The surface this binder covers is a patch of beta strands and neighboring loops, where long, positively charged arginines sit among small residues such as glycine, threonine and valine. It belongs to a single-strand binding family protein from Nocardiopsis.

Target sequence: MSGADEGHGPTAVSVVPEVPDRDRGHRNEVVVVGRITAPPRVRTLPSGDRLVSWRIGVARPRDPSRPGATGRVDSLTLVSFEERIVDRVSGWRRGSVVRATGALRRRIWRGALGVRSVLEVEVASVSPIAEGER

The starting design, a 64-residue minibinder: MKTYIIKEPNYRAIFVLVDGELRLASAEGAKAVLLEQEDDWAFVEVETPSGEIDFWMIDLRKPQ

Predicted structure:
């Protein structure tokens, strides 16, 4: 059951100006640092375009009063249609720590059990980083 | 035998390392599944009866 008020806009006037004013446009920016848990996989779409996707685990804050071997993570899917990103991430392996920037993209489709919806990060930039950053 | 504990107020899962492979020894209040394992870390999924899914990392260098 959805409790959200879908699509309604009670505000009659938006104070946010149009996108060409750089400080007043819409924003969709993500920065994440995490450890690869599923390595990059490349698919060729019917159009001939290539898509790469991989997953990272991003650690949640640790409780310093209870150091231990286990910690909660968020599992995030990263994607790109850009050939330079496809080339850059190809060959990256599980366990590497990477920094990625990009945008959240919601993907929606009809599956066997009804409508499916996921959020993915569409990557604009990505690079490996040293495992000492905390 | 090295053990690793995943604990929340509503569930607990215990993994043991046997001959270099992590195995689930017990789970209370949830299902726990090993998804990936490398030499120094493991990635685990925990599903509660309500269908919520939590992800965990285990540092295999730090036995419990």
């Amino acid at each position: 059951m959805s409790g959200a008020d879908e699509g309604h806009g009670p505000t009659a006037v938006s104070v946010v100006p149009e996108v060409p004013d750089r400080d007043r446009g819409h924003r969709n920016e993500v920065v994440v640092v995490g450890r690869i848990t599923a390595p990059p996989r490349v698919r060729t779409l019917p159009s001939g375009d290539r898509l790469v996707s991989w997953r990272i685990g991003v650690a949640r804050p640790r409780d310093p009063s209870r150091p231990g071997a286990t910690g909660r993570v968020d599992s995030l899917t990263l994607v790109s249609f850009e050939e330079r990103i496809v080339d850059r991430v190809s060959g990256w392996r599980r366990g590497s720590v990477v920094r990625a920037t990009g945008a959240l993209r919601r993907r929606i489709w009809r599956g066997a059990l009804g409508v499916r919806s996921v959020l993915e990060v569409e990557v604009a930039s990505v690079s490996p980083i040293a495992e000492g950053e905390r | 035998m090295k053990t690793y504990i995943i604990k929340e107020p509503n569930y607990r899962a215990i993994f043991v390392l046997v001959d270099g492979e992590l195995r689930l020894a017990s789970a209370e209040g949830a299902k726990a599944v090993l998804l990936e394992q490398e030499d120094d870390w493991a990635f685990v999924e925990v599903e509660t009866p309500s269908g919520e899914i939590d992800f965990w990392m285990i540092d295999l260098r730090k036995p419990q």

All structures here are modeled, and every effect on binding is a computed estimate that no experiment has checked. Each variant is compared with the working design, the best one so far.

Binder M57, in strand 6, makes a backbone-to-backbone hydrogen bond with target G71. How does the M57V variant stack up against the working design?

Prediction: Behind it. The model cannot place the binder with confidence. Valine keeps the same backbone groups, so the loss probably reflects its shorter, branched side chain.

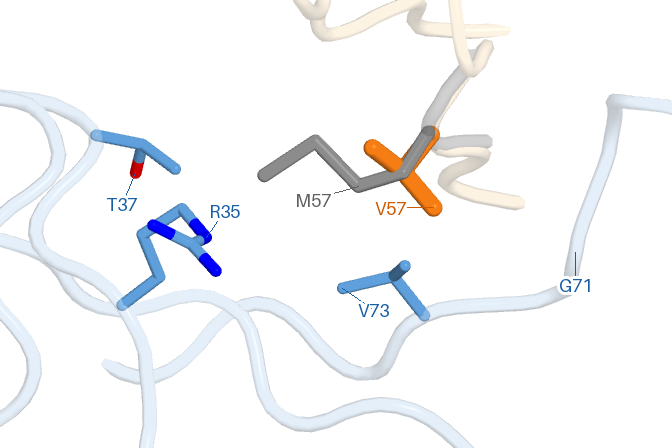
M57V with target R35, T37, G71 and V73; close-ups show the old side chain in gray, the new one in orange and target residues in blue. The close-ups each come from a single predicted structure, whose polar contacts are dashed; the text counts only contacts that most of the models share.

Next door, binder I58 rests against target T70. How does I58L alter the interaction?

Prediction: It weakens it. No reliable bound arrangement emerges. Leucine is the same size as isoleucine but branches differently, which suggests that shape matters here.

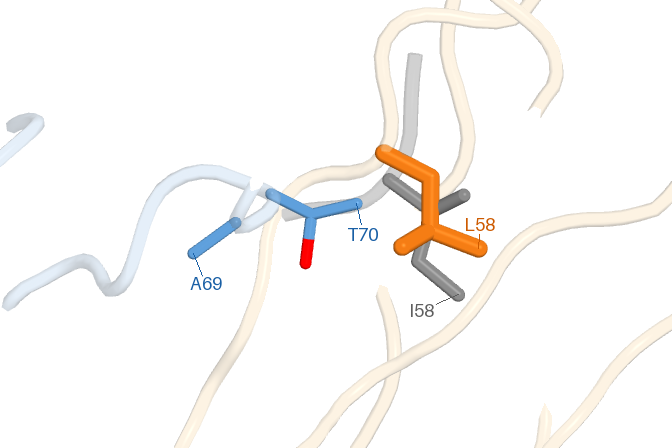
I58L with target A69 and T70.

Binder F43, in strand 5, touches target T37 and V73, while binder D54, in strand 6, lies against target R72 and forms a salt bridge with it. After F43V and D54L, how well does the design bind?

Prediction: Probably less well than before. Its placement becomes uncertain. Lost bulk or lost charge could be responsible, and this variant cannot separate them.

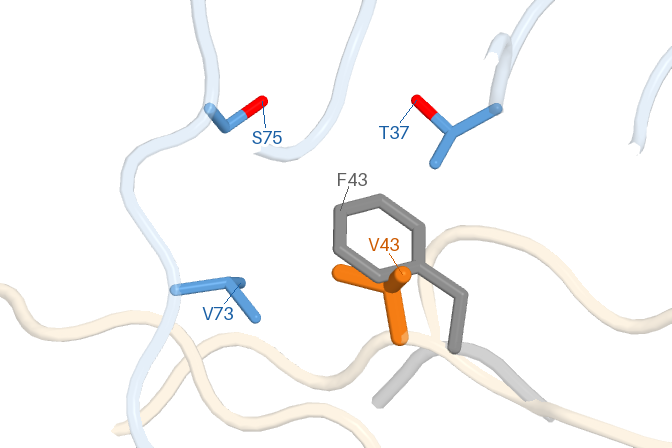
F43V with target T37, V73 and S75.

Beside D54 and its salt bridge, binder F55 pairs its backbone with target V73 and leans on V73 and S75. What are D54P and F55T together likely to do to binding?

Prediction: Likely diminish it. The model finds no convincing complex. Proline may distort the strand and threonine covers less surface than phenylalanine, so either could contribute.

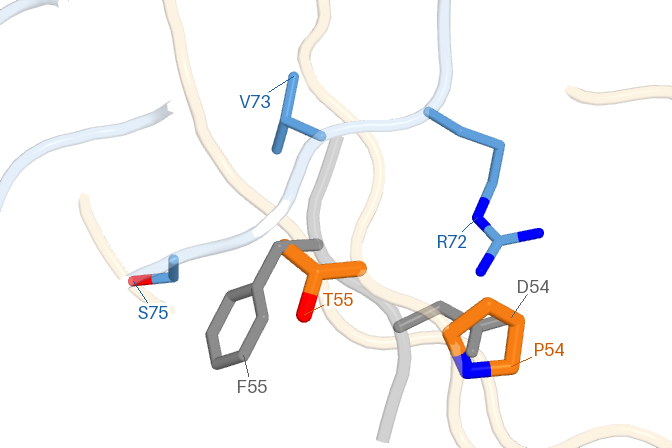
D54P and F55T with target R72, V73 and S75.

Binder K2 sits in a loop and makes no lasting contact with the target. How does K2A compare with the working design on binding?

Prediction: It comes out ahead, and K2A is carried forward. Alanine makes no steady contact either, so the contacts do not explain the gain.

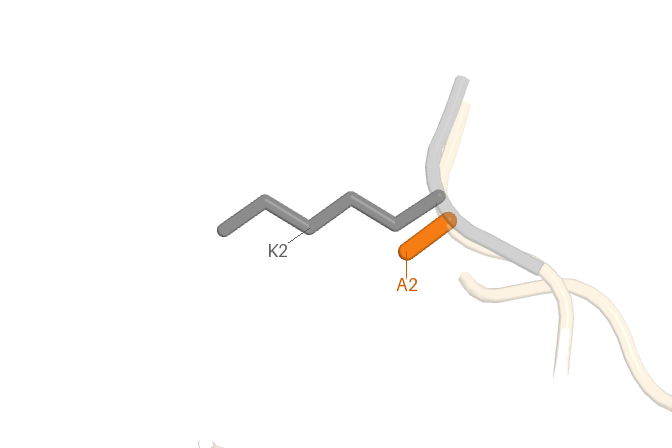
K2A, with no target residue near enough to draw.

In strand 4, binder E36 touches target R94 and forms a salt bridge with it. How does E36T change the interaction?

Prediction: It enhances it, and E36T joins the working design. Threonine still touches R94 without the salt bridge, and binder M57 gains contact with target V73. Threonine favors beta strands, so it may steady the sheet enough to outweigh the lost charge pair.

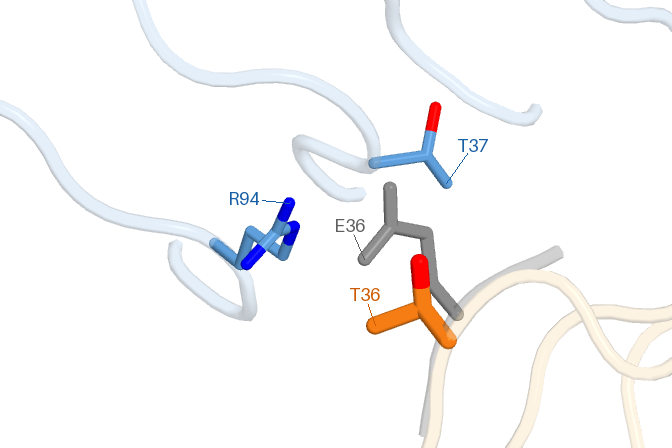
E36T with target T37 and R94.

Binder D54 offers its negative charge to target R72. After D54P alone, how well does the design bind?

Prediction: Probably far less well. The binder has no dependable position on the target. Proline lacks a backbone NH and restricts the chain's shape, which likely disturbs strand 6 just where it pairs with the target.

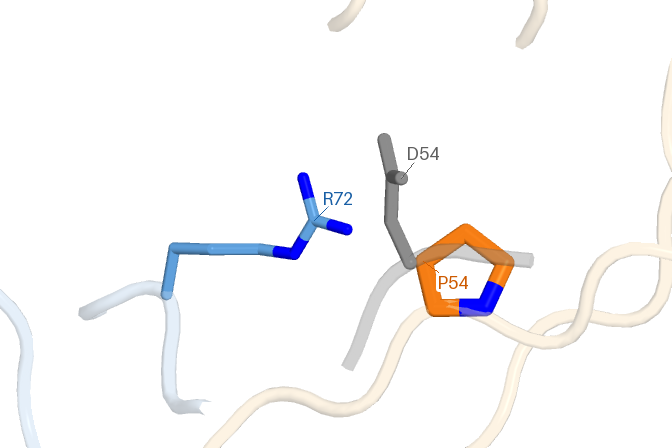
D54P with target R72.

Binder A13, in strand 2, has no steady target contact, while F43 started out against target T37 and V73. What are A13V and F43L likely to do to binding?

Prediction: Likely enhance it, and both are kept. L43 touches only T37, binder F55 regains contact with V73, and the salt bridge from binder E8 to target R72 disappears. Leucine may leave F55 more room, or valine may stabilize its strand, but neither mutation can be credited alone.

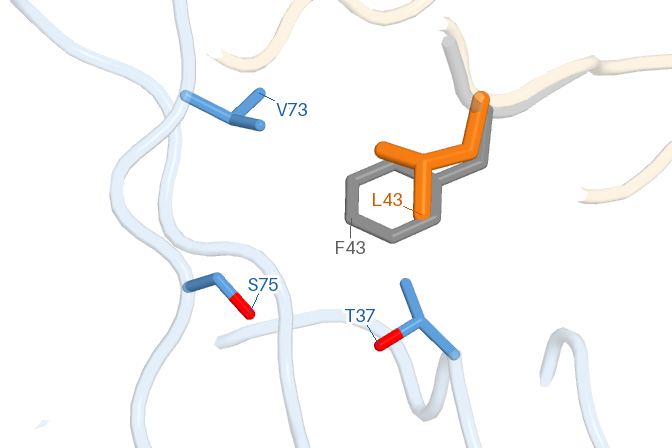
F43L with target T37, V73 and S75.

The working design now carries K2A, A13V, E36T and F43L, and its D54 still forms a salt bridge with target R72. How does D54Q stack up against it?

Prediction: Roughly level, so D54 stays. Glutamine lies against R72 without a salt bridge. The charge appears dispensable, which supports the idea that proline's problem is its backbone.

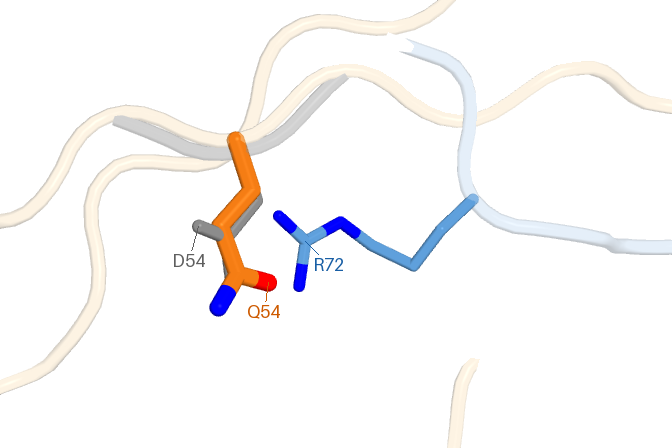
D54Q with target R72.

Binder E38, in strand 4, rests against target R94. How does E38W alter the interaction?

Prediction: It diminishes it. The new tryptophan reaches target T37, R94 and G95, and binder T36 gains a hydrogen bond to R94. However, binder W41 loses its contacts with those same residues. The new ring seems to displace one that suits the patch better.

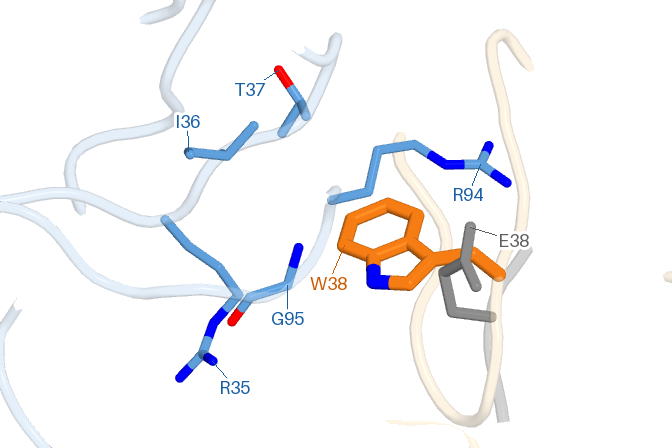
E38W with target R35, I36, T37, R94 and G95.

Target T70 meets binder I5, in strand 1, through a backbone hydrogen bond, and binder I58 through packing. After I5L and I58S, how well does the design bind?

Prediction: Probably much less well. S58 hydrogen-bonds to T70 and binder Q64 reaches target G68, but L5 only grazes T70. Binder Y4 and D59 lose their packing against target A69, as does D54 against target R72. Together, the mutations appear to loosen the fit along this whole stretch.

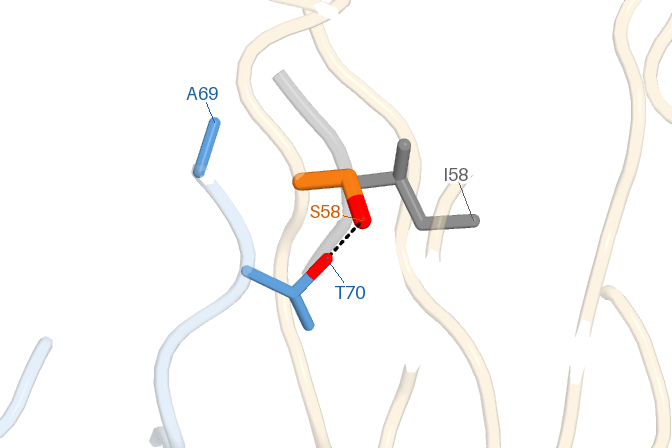
I58S with target A69 and T70.

Binder I6, in strand 1, also touches target T70, while binder W56, in strand 6, spans T70, G71 and R72. What are I6L and W56F likely to do to binding?

Prediction: Likely diminish it sharply. L6 hardly reaches T70 and F56 keeps only G71 and R72, although binder E8 recovers its salt bridge to R72. Uncovering T70 at both positions is a plausible cause.

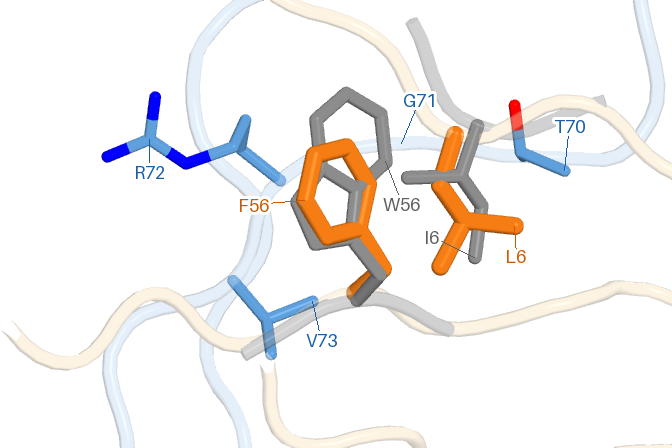
I6L and W56F with target T70, G71, R72 and V73.

Back in strand 4, the binder's acidic E38 lies against target R94. How does E38R compare with the working design?

Prediction: Far behind it. The arginine merely brushes target R94 and E133, and the E8 salt bridge to target R72 returns. Repulsion between the new positive charge and R94 probably adds to the cost of lost packing.

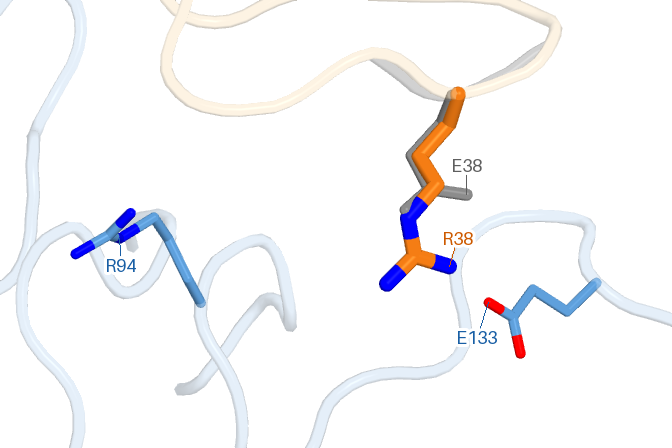
E38R with target R94 and E133, the old binder superimposed on the new pose.

Besides its backbone bond to target G71, binder M57 now touches target R35 and V73. How does M57W change the interaction?

Prediction: It weakens it greatly. Tryptophan keeps those contacts and adds target T37 and G57, and the E8 salt bridge reappears, but binder I58 comes off target T70. The bulky ring may shift the strand. With valine also behind, this site seems to suit a long, slender side chain.

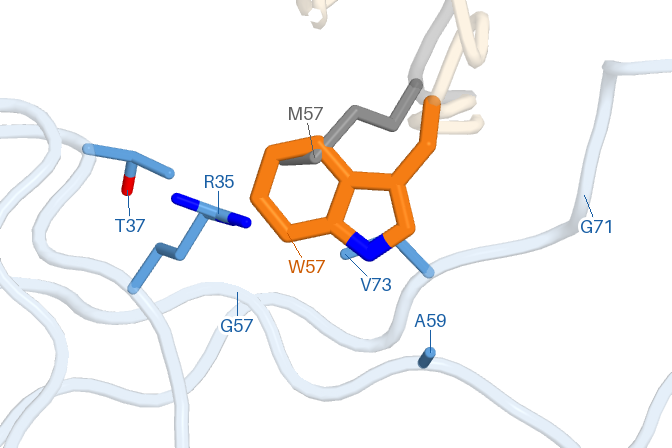
M57W with target R35, T37, G57, A59, G71 and V73.

Binder E38, which touches target R94, has a neutral counterpart of similar size in glutamine. After E38Q, how well does the design bind?

Prediction: Probably less well than before. Glutamine still touches R94, which points to the missing negative charge. That reading also fits tryptophan's loss here and arginine's larger one.

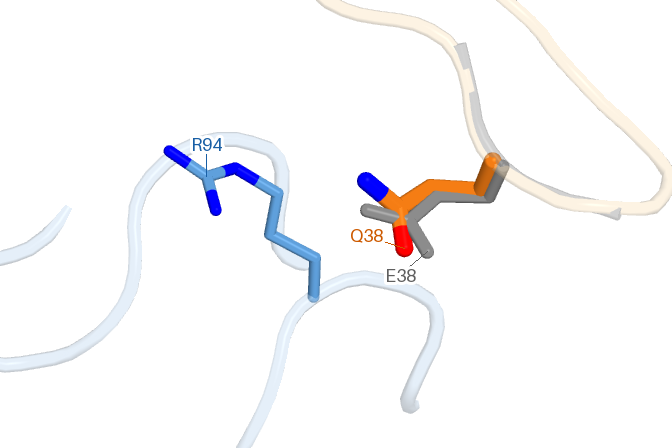
E38Q with target R94.

Binder W56 lies across target T70, G71 and R72. What is W56F alone likely to do to binding?

Prediction: Likely diminish it. The smaller ring holds G71 and R72 but misses T70, so tryptophan's reach seems useful. The drop is milder than when I6L accompanies it, suggesting that I6L adds a cost of its own.

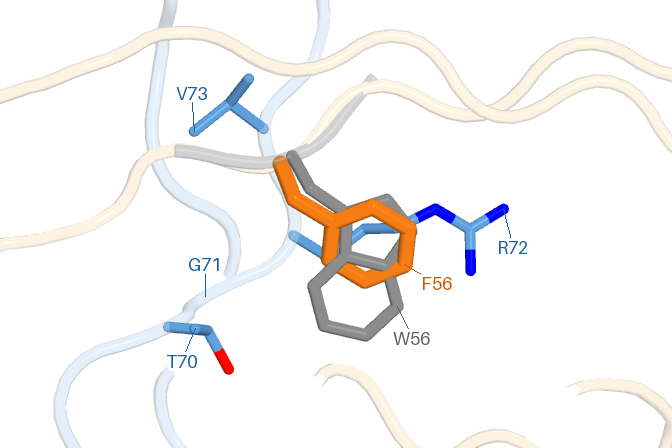
W56F with target T70, G71, R72 and V73.

Binder I6 sets a branched, nonpolar side chain against target T70. How does I6S stack up against the working design?

Prediction: Far behind it. Serine scarcely contacts T70. Binder K62 is no longer close to the like charge of target R62, but any relief seems small beside the lost packing. As with leucine, the replacement apparently cannot reproduce isoleucine's fit.

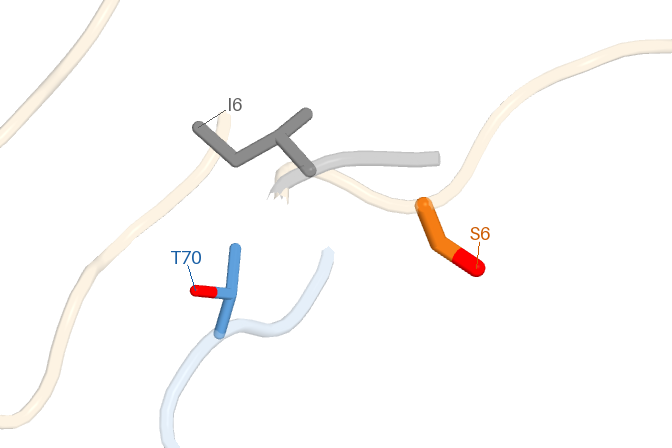
I6S with target T70.

The best design overall carries K2A, A13V, E36T and F43L. It is predicted to bind far better than the start, and its interface is modeled with confidence.

Its sequence: MATYIIKEPNYRVIFVLVDGELRLASAEGAKAVLLTQEDDWALVEVETPSGEIDFWMIDLRKPQ

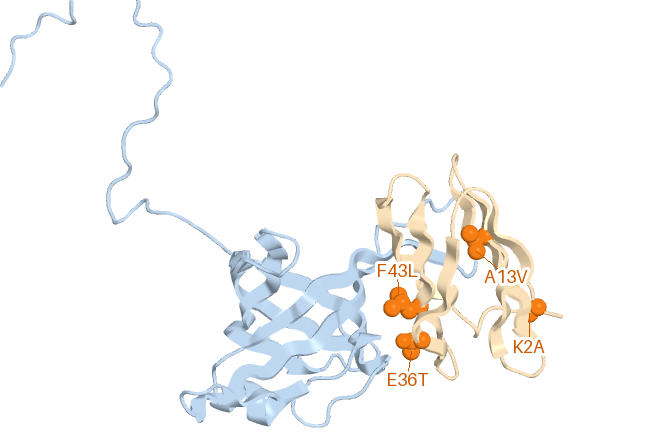
The whole final complex, with the target in pale blue, the binder in pale orange and side chains that differ from the start as orange spheres.

For this target, the predictions favor an unbroken binder strand whose F55, M57 and D59 pair backbone to backbone with target V73, G71 and A69. They favor close packing around target T70, supplied by isoleucines at binder positions 6 and 58 and tryptophan at 56, with a flexible methionine at 57. Near target R94, they favor an acidic residue at binder position 38, threonine over glutamate at 36, and room for W41 to cover target R35, T37, R94 and G95. Leucine at binder position 43 suits target T37, at least alongside A13V, while position 54 accepts aspartate or glutamine against target R72.

The changes to avoid, by these predictions, are proline in the pairing strand, smaller or differently branched side chains around T70, a positive charge facing R94, and large rings at binder positions 38 or 57 that gain contacts at their neighbors' expense.